Editing a nanobody against a Granulicella mallensis protein

The target is a condensation domain-containing protein from Granulicella mallensis, or possibly one domain of it: MQQSAEKSIWIGMAAVKPRPGSETLSGSVSGAFVNVLTWASDSFEFREKAKELMDYLALDLIGVEDEEPLSERQKTGDMEPDITQIALEMKDNLRSIRYTTFHTWTETNA

The starting binder is a nanobody of 114 residues: DVQLQESGGGLVQAGGSLRLSCAASGSLSRIFLKGWWRQAPGKEREFVARIILSRYKELADSVKGRFTISIDSAENTLALQMNRLKPEDTAVYYCFAMGSKEYWGQGTQVTVSS

Backbone model:
Amino acid sequence: MQQSAEKSIWIGMAAVKPRPGSETLSGSVSGAFVNVLTWASDSFEFREKAKELMDYLALDLIGVEDEEPLSERQKTGDMEPDITQIALEMKDNLRSIRYTTFHTWTETNA
Amino acid sequence: DVQLQESGGGLVQAGGSLRLSCAASGSLSRIFLKGWWRQAPGKEREFVARIILSRYKELADSVKGRFTISIDSAENTLALQMNRLKPEDTAVYYCFAMGSKEYWGQGTQVTVSS
Repeated sequence: MQQSAEKSIWIGMAAVKPRPGSETLSGSVSGAFVNVLTWASDSFEFREKAKELMDYLALDLIGVEDEEPLSERQKTGDMEPDITQIALEMKDNLRSIRYTTFHTWTETNA
Repeated sequence: DVQLQESGGGLVQAGGSLRLSCAASGSLSRIFLKGWWRQAPGKEREFVARIILSRYKELADSVKGRFTISIDSAENTLALQMNRLKPEDTAVYYCFAMGSKEYWGQGTQVTVSS
């Protein structure tokens, strides 16, 4: 049997920092966490697509953690409604790369 | 909920070293950032060092090259090694953790005499 790359929706936590001129995060923000969702066949492809998204948003990707197929995340039961809605919207576009709400931190106060 | 307890503060002469530890208890899942802040008398609390996603370390410019942040795997505790201490490092040092909520320790006093 020939092994082929099968894609599914993946989710993972990205940590990012704003670049100069980013409109996605304000200048007072030092960094943020955000869930990324994208079609991928493995964690390498997921990380590549997360980087592509962050480049588009003028954000520096610090790293990704807990990336896995969304179907595996759903087995643990802690799915927020916006993630479910985003996944439904993604079914029509295998090239889409989506993200949730940013949770931010600063340099002077936590 | 997470509870944080600092230890290791004290009085040291300039040029000396101290090691701070932060023990965590309670529900520890989904903590993505751990760090140290400090507050000197009459000043706002300021960032010192943090670990992001359990591996990416950042230090404030004022402590780079002198302070090191780490996780002690044997105790699963956050540590701050402070070398070449200066009087300007005198402050209460707070352990901090961030996930869906922010958690702060009660602080430990570090005093550096000239």

Residues are numbered sequentially along each chain, not by an antibody scheme. The site lies largely on the target's strands, where Met13, Ala15, Phe33, Ile62 and Trp105 offer nonpolar surface, with charged Lys17 and Glu65 alongside. A loop running on to Ala110 extends it. The nanobody meets this surface with its three binding loops, CDR1, CDR2 and CDR3, and part of its framework.

All structures and binding outcomes here are computer predictions, not measurements. Each trial edits the baseline, meaning the best design so far, and is compared with it. Edited residues always belong to the binder.

1. What happens when Phe32 in CDR1 changes to Trp? The edit is predicted to improve binding greatly. Phe32 rests against target Met13 and Phe33, and the larger ring keeps both while reaching target His103. Binder Met98 also gains contact with target His103 and Thr104, and binder Trp37 with target Asn109. Tryptophan probably fills this broad patch more completely. Trp32 enters the baseline.

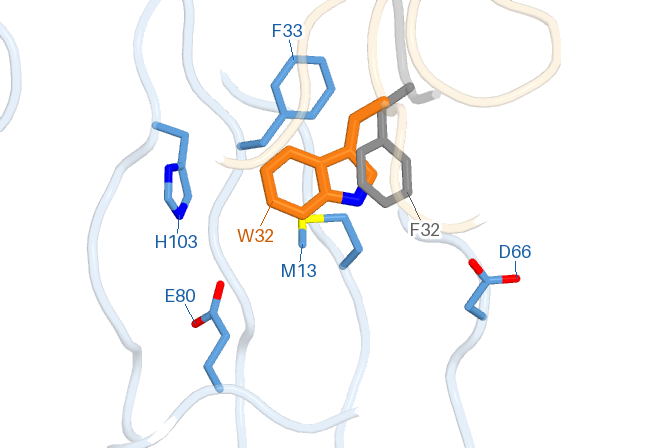
Phe32 to Trp near target Met13, Phe33 and His103, with the old side chain gray, the new one orange and target residues blue. Each close-up shows one of several predicted models, with close polar atoms joined by dashes; a bond that most other predictions lack is treated as absent in the text.

2. How does the binder fare with Leu33 to Arg in CDR1, plus Ser54 to Tyr and Tyr56 to Met in CDR2? It is predicted to bind far more weakly, and no reliable pose emerges. In the baseline, Leu33 lies against target Phe33 and Trp105, Ser54 hydrogen-bonds to target Glu65, and Tyr56 covers target Ile62 and Gly63. Burying a charge or crowding out hydrogen bonds could be costly, but the three edits cannot be separated. All are dropped.

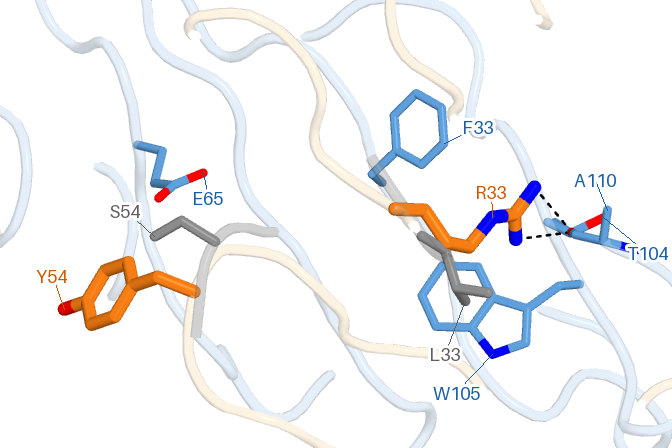
Leu33 to Arg and Ser54 to Tyr, with target Phe33, Glu65 and Trp105.

3. What does Ile31 to Met do in CDR1? It is predicted to improve binding, although neither side chain holds a steady contact with the target. Elsewhere, binder Arg55 gains a salt bridge to target Glu65, while binder Trp37 loses target Asn109. The effect may be indirect, through the loop's shape, but the contacts do not settle it. Met31 is kept.

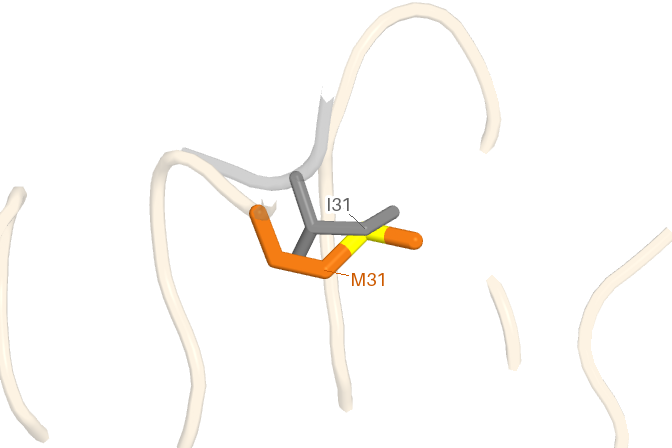
Ile31 to Met, with no target residue close enough to draw.

4. What follows from shortening two CDR2 side chains, Ile52 to Val and Glu58 to Asp? The pair is predicted to impair binding. Valine retains target Phe33 and Ile62 but misses Trp105, and aspartate loses the salt bridge to target Lys17. An acid can keep its charge and still be too short to reach its partner. That may matter here, though neither edit is tested alone, and neither is retained.

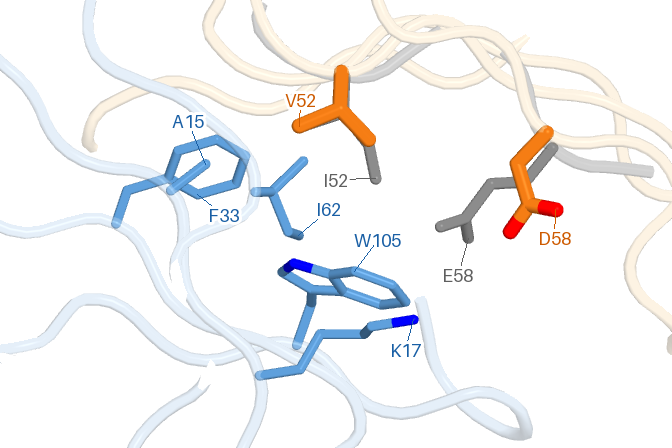
Ile52 to Val and Glu58 to Asp, with target Lys17, Phe33, Ile62 and Trp105.

5. How does Ser29 to Arg in CDR1 affect the complex? Predicted binding is essentially unchanged. Neither residue touches the target consistently, so the added positive charge appears to find no partner. The baseline keeps Ser29.

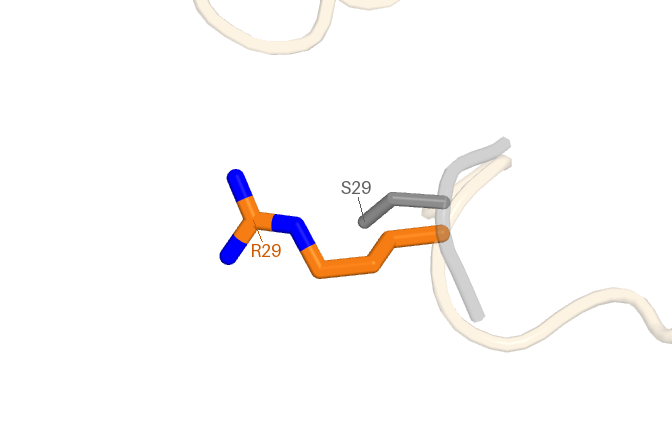
Ser29 to Arg, with no target residue within drawing range.

6. What comes of three CDR2 edits together, Arg50 to Met, Leu53 to Phe and Tyr56 to His? The variant is predicted to bind about as tightly as the baseline. Phe53 keeps leucine's contacts with target Ala15, Phe33 and Glu65 and spreads onto Met13, Ala14, Gly63 and Val64. Met50 still touches target Trp105, shedding both a salt bridge to target Glu107 and an unfavorable approach to target Lys17. His56 keeps target Ile62 but loses Gly63, and binder Arg55 loses its salt bridge. Gains and losses may cancel, and the baseline stands.

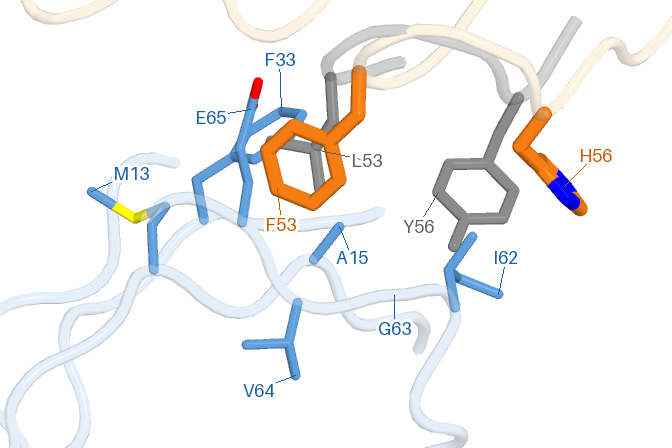
Leu53 to Phe and Tyr56 to His, with target Met13, Ala15, Phe33, Ile62 and Glu65.

7. What about Trp32 to Met in CDR1, with Leu53 to Tyr and Arg55 to Ser in CDR2? Together they are predicted to impair binding severely, leaving no trustworthy pose. They replace the ring on target Met13, Phe33 and His103, the leucine on target Ala15, and the arginine paired with target Glu65. Given trial 1, losing tryptophan is a plausible cause, though unproven here. None is carried forward.

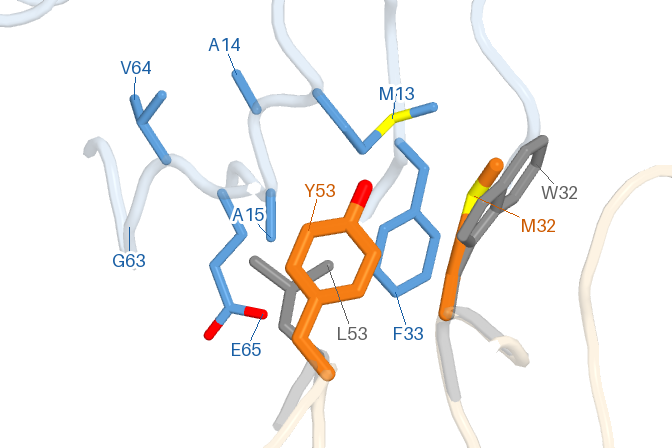
Leu53 to Tyr and Trp32 to Met laid onto the baseline pose, with target Met13, Ala15, Phe33 and Glu65.

8. Where do Ile52 to Leu in CDR2 and Glu102 to Ser in CDR3 lead? This design is predicted to bind more tightly. Leu52 touches target Phe33 and Ile62 but loses Trp105, just as valine did, so that loss alone does not decide the outcome. Glu102 only grazes target Thr104, and serine makes no lasting contact. Leucine's shape or the removal of an acid facing an acidic target might help, but the contacts show no clear gain. Both edits join the baseline.

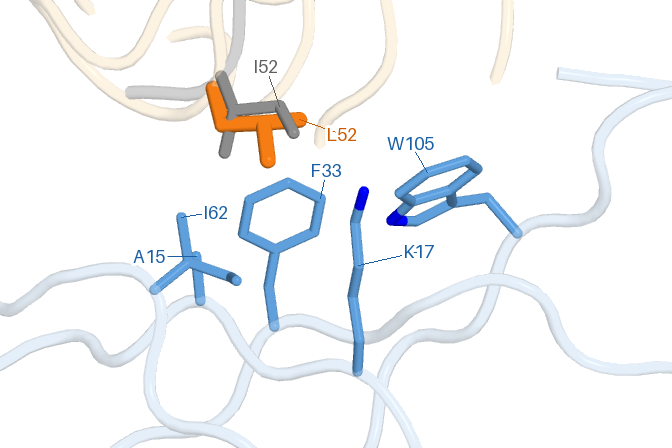
Ile52 to Leu, with target Ala15, Phe33, Ile62 and Trp105.

9. What is the effect of Tyr56 to Phe, which removes a hydroxyl in CDR2? Binding is predicted to stay about the same. Both rings lie against target Ile62, Gly63 and Glu65, suggesting that the ring does the work and the hydroxyl adds little. Tyr56 stays.

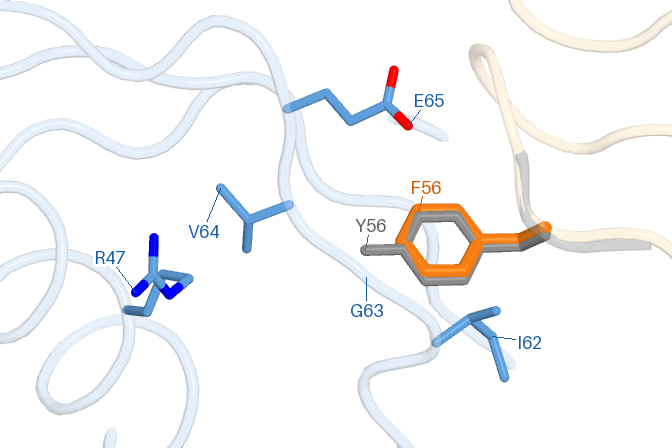
Tyr56 to Phe, with target Ile62, Gly63 and Glu65.

10. How does the design respond to Trp32 to Ile in CDR1? It is predicted to bind much more weakly. Isoleucine still touches target Phe33 and His103 but loses Met13, and a new backbone hydrogen bond from binder Gly99 to target His103 does not compensate. Of the residues tried here, only tryptophan is seen spanning all three partners, so its breadth probably matters more than hydrophobicity alone. Trp32 remains.

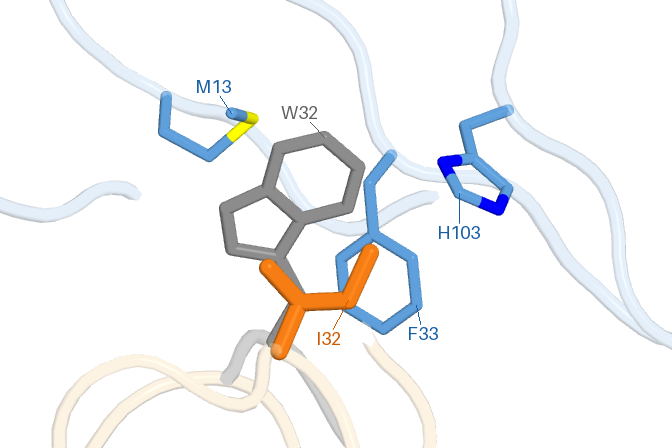
Trp32 to Ile, with target Met13, Phe33 and His103.

11. What does Arg55 to Ser in CDR2 do by itself? It leaves predicted binding about level. Arginine forms a salt bridge with target Glu65 but also sits near the like charge of target Arg47. Serine gives up both, perhaps an even trade, and binder Leu52 slips off target Ile62. This hints that the other edits drove the loss in trial 7. The baseline retains Arg55.

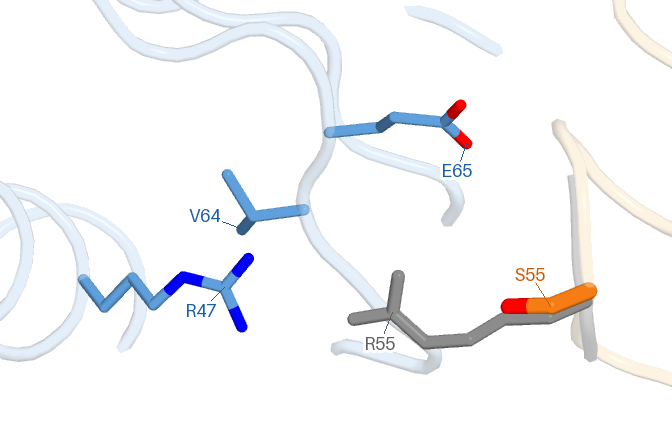
Arg55 to Ser, with target Arg47 and Glu65.

12. What happens with Leu33 to Ile in CDR1 and Phe96 to Trp in CDR3? A large loss of binding is predicted. Yet Ile33 still meets target Phe33 and Trp105, and Trp96 still meets target Ala110. Surrounding contacts shift: binder Met98 loses target His103, Leu52 trades target Ile62 for Ala15, and Trp37 and Tyr56 each gain a contact. Altered branching or extra bulk may disturb the fit, but these shifts do not clearly explain so large a drop. Both edits are discarded.

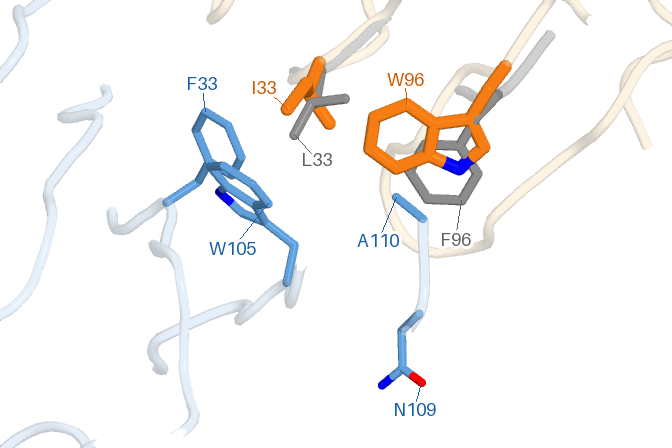
Leu33 to Ile and Phe96 to Trp, with target Phe33, Trp105 and Ala110.

13. How does Ser54 to Asn in CDR2 turn out? The edit is predicted to impair binding. Serine hydrogen-bonds to target Glu65 through both its backbone and its side chain, whereas asparagine holds no steady contact. Asparagine is polar too, so size and geometry are the likely difficulty. Ser54 is retained.

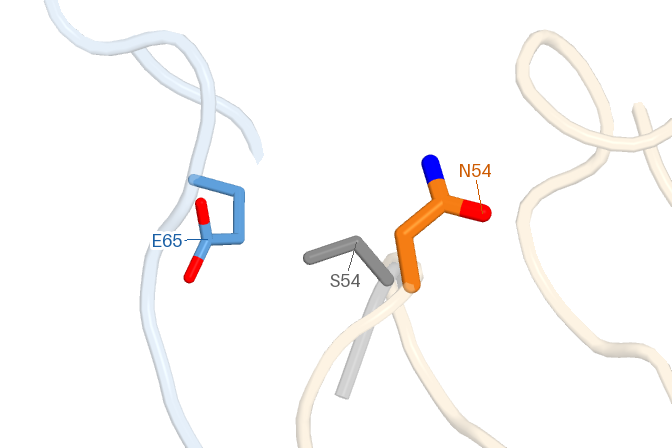
Ser54 to Asn, with target Glu65.

14. What results from Arg50 to Gly in CDR2, together with Phe96 to Pro and Ser100 to Tyr in CDR3? The combination is predicted to improve binding. Ser100 only brushes target His103, while tyrosine settles against both His103 and Glu80. Pro96 keeps target Ala110. Gly50 gives up arginine's contacts with target Trp105 and Glu107, along with its repulsion from Lys17. In the framework, Trp37 gains target Trp105 and Thr108, and Arg45 hydrogen-bonds to the backbone of Thr108, although binder Met98 loses target Trp105 and Leu52 loses Ile62. Smaller residues at 50 and 96 may let the target's loop approach, but no single edit can take the credit. All three are adopted.

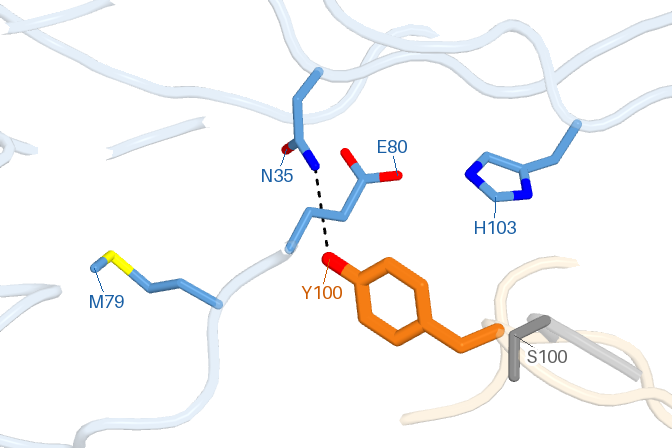
Ser100 to Tyr, with target Asn35, Met79, Glu80 and His103.

15. How does Tyr56 to Gln fare in CDR2? It is predicted to impair binding sharply, and no dependable pose is found. Tyrosine lays a flat ring over target Ile62, Gly63 and Glu65. Glycine has no side chain, leaving a shallow surface that a flexible, polar glutamine probably covers poorly. The edit is dropped.

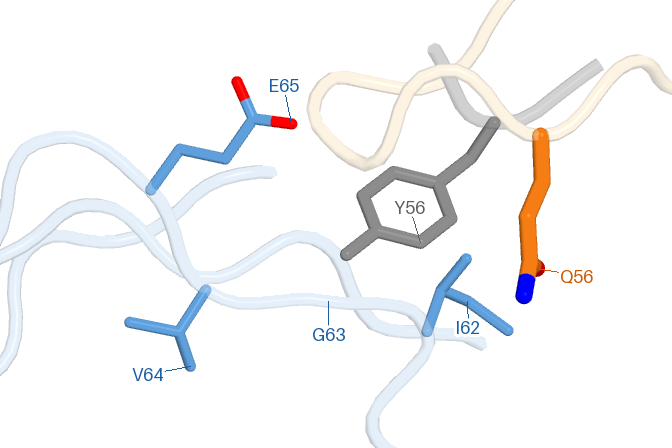
Tyr56 to Gln laid onto the baseline pose, with target Ile62, Gly63, Val64 and Glu65.

16. And what of Tyr56 to His on its own? The variant is predicted to bind far more weakly. It adopts a different pose, in which histidine has no steady contact in place of tyrosine's hold on target Ile62, Gly63 and Glu65. A smaller, more polar ring seems a poor substitute here. Histidine was tolerated in trial 6, where Phe53 also covered Gly63 and Glu65, so its cost may depend on its neighbors. The baseline is unchanged.

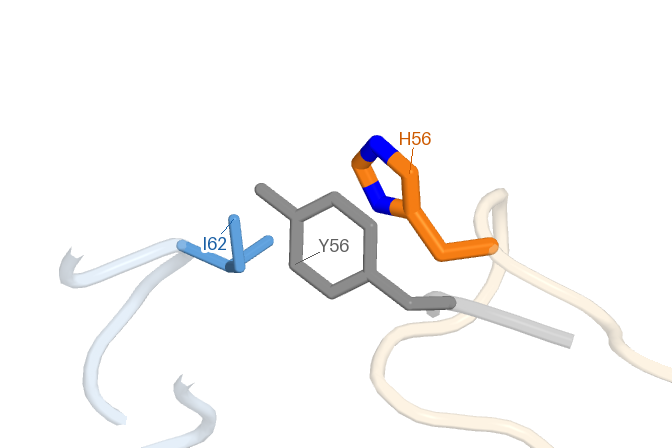
Tyr56 to His, with the old binder laid onto the new pose and target Ile62 drawn.

17. What follows from Arg30 to Tyr in CDR1 and Tyr100 to Asn in CDR3? The pair is predicted to impair binding heavily, with no convincing pose. Arg30 forms a salt bridge to target Asp78 that tyrosine cannot make, and asparagine lacks the ring that rests on target Glu80 and His103. Either loss, or both, could be responsible. Neither edit is kept.

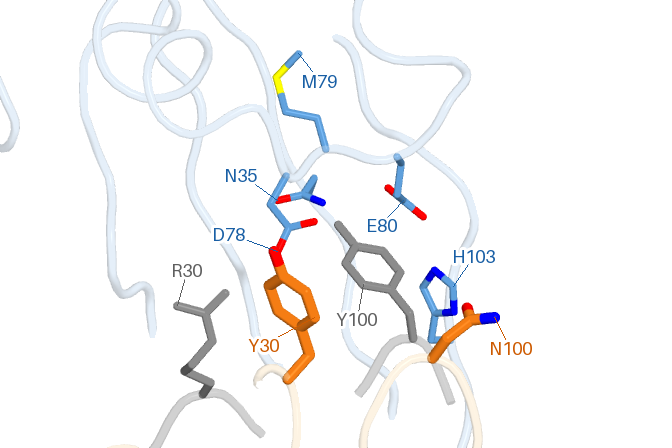
Tyr100 to Asn and Arg30 to Tyr laid onto the baseline pose, with target Asp78, Glu80 and His103.

18. What does Ser54 to Leu do in CDR2? Much weaker binding is predicted, and the complex has no reliable pose. Leucine removes the hydroxyl that bonds to target Glu65 and would put nonpolar bulk beside that charge. Together with the asparagine and tyrosine variants, this suggests a place for a small hydrogen-bond donor. Ser54 stays.

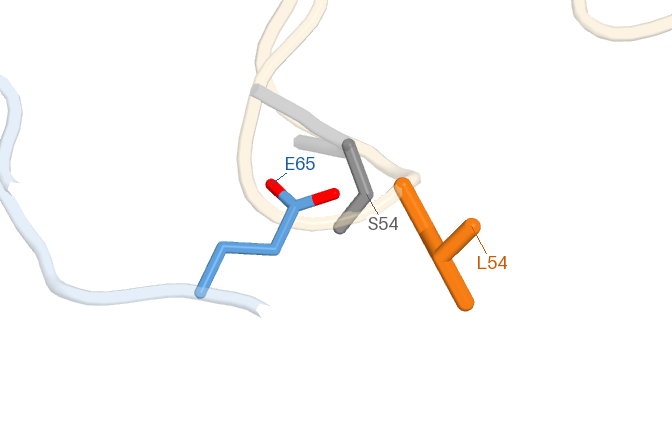
Ser54 to Leu, with target Glu65.

The best design overall comes from trial 14 and is predicted to bind far more tightly than the start, with a confidently modelled interface. It carries Ile31 to Met, Phe32 to Trp, Arg50 to Gly, Ile52 to Leu, Phe96 to Pro, Ser100 to Tyr and Glu102 to Ser.

Its sequence is: DVQLQESGGGLVQAGGSLRLSCAASGSLSRMWLKGWWRQAPGKEREFVAGILLSRYKELADSVKGRFTISIDSAENTLALQMNRLKPEDTAVYYCPAMGYKSYWGQGTQVTVSS

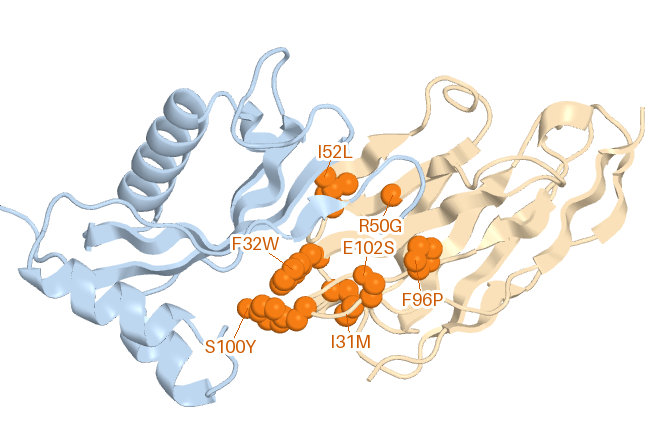
The whole final complex, with the target pale blue, the binder pale orange and side chains that differ from the start as orange spheres.

What, then, does this target want from a binder? The predictions favor nonpolar cover around target Phe33, supplied by binder Trp32, Leu33, Leu52, Leu53 and Met98. Single edits give the clearest support to three choices: tryptophan at 32, spanning target Met13, Phe33 and His103; serine at 54, bonded to target Glu65; and tyrosine or phenylalanine at 56, over target Ile62 and Gly63. Met31 is also favored, apparently indirectly.

With less certainty, since the evidence comes from combined edits, they favor Tyr100 against target Glu80 and His103, small residues at 50 and 96 while the framework meets target Trp105 through Ala110, and salt bridges from Arg30 to target Asp78 and from Glu58 to target Lys17. Positions 29 and 55 each tolerate the swap tried. The changes to avoid are a smaller side chain at 32, a larger one at 54, and glutamine or an unsupported histidine at 56, and replacing Leu33 calls for caution.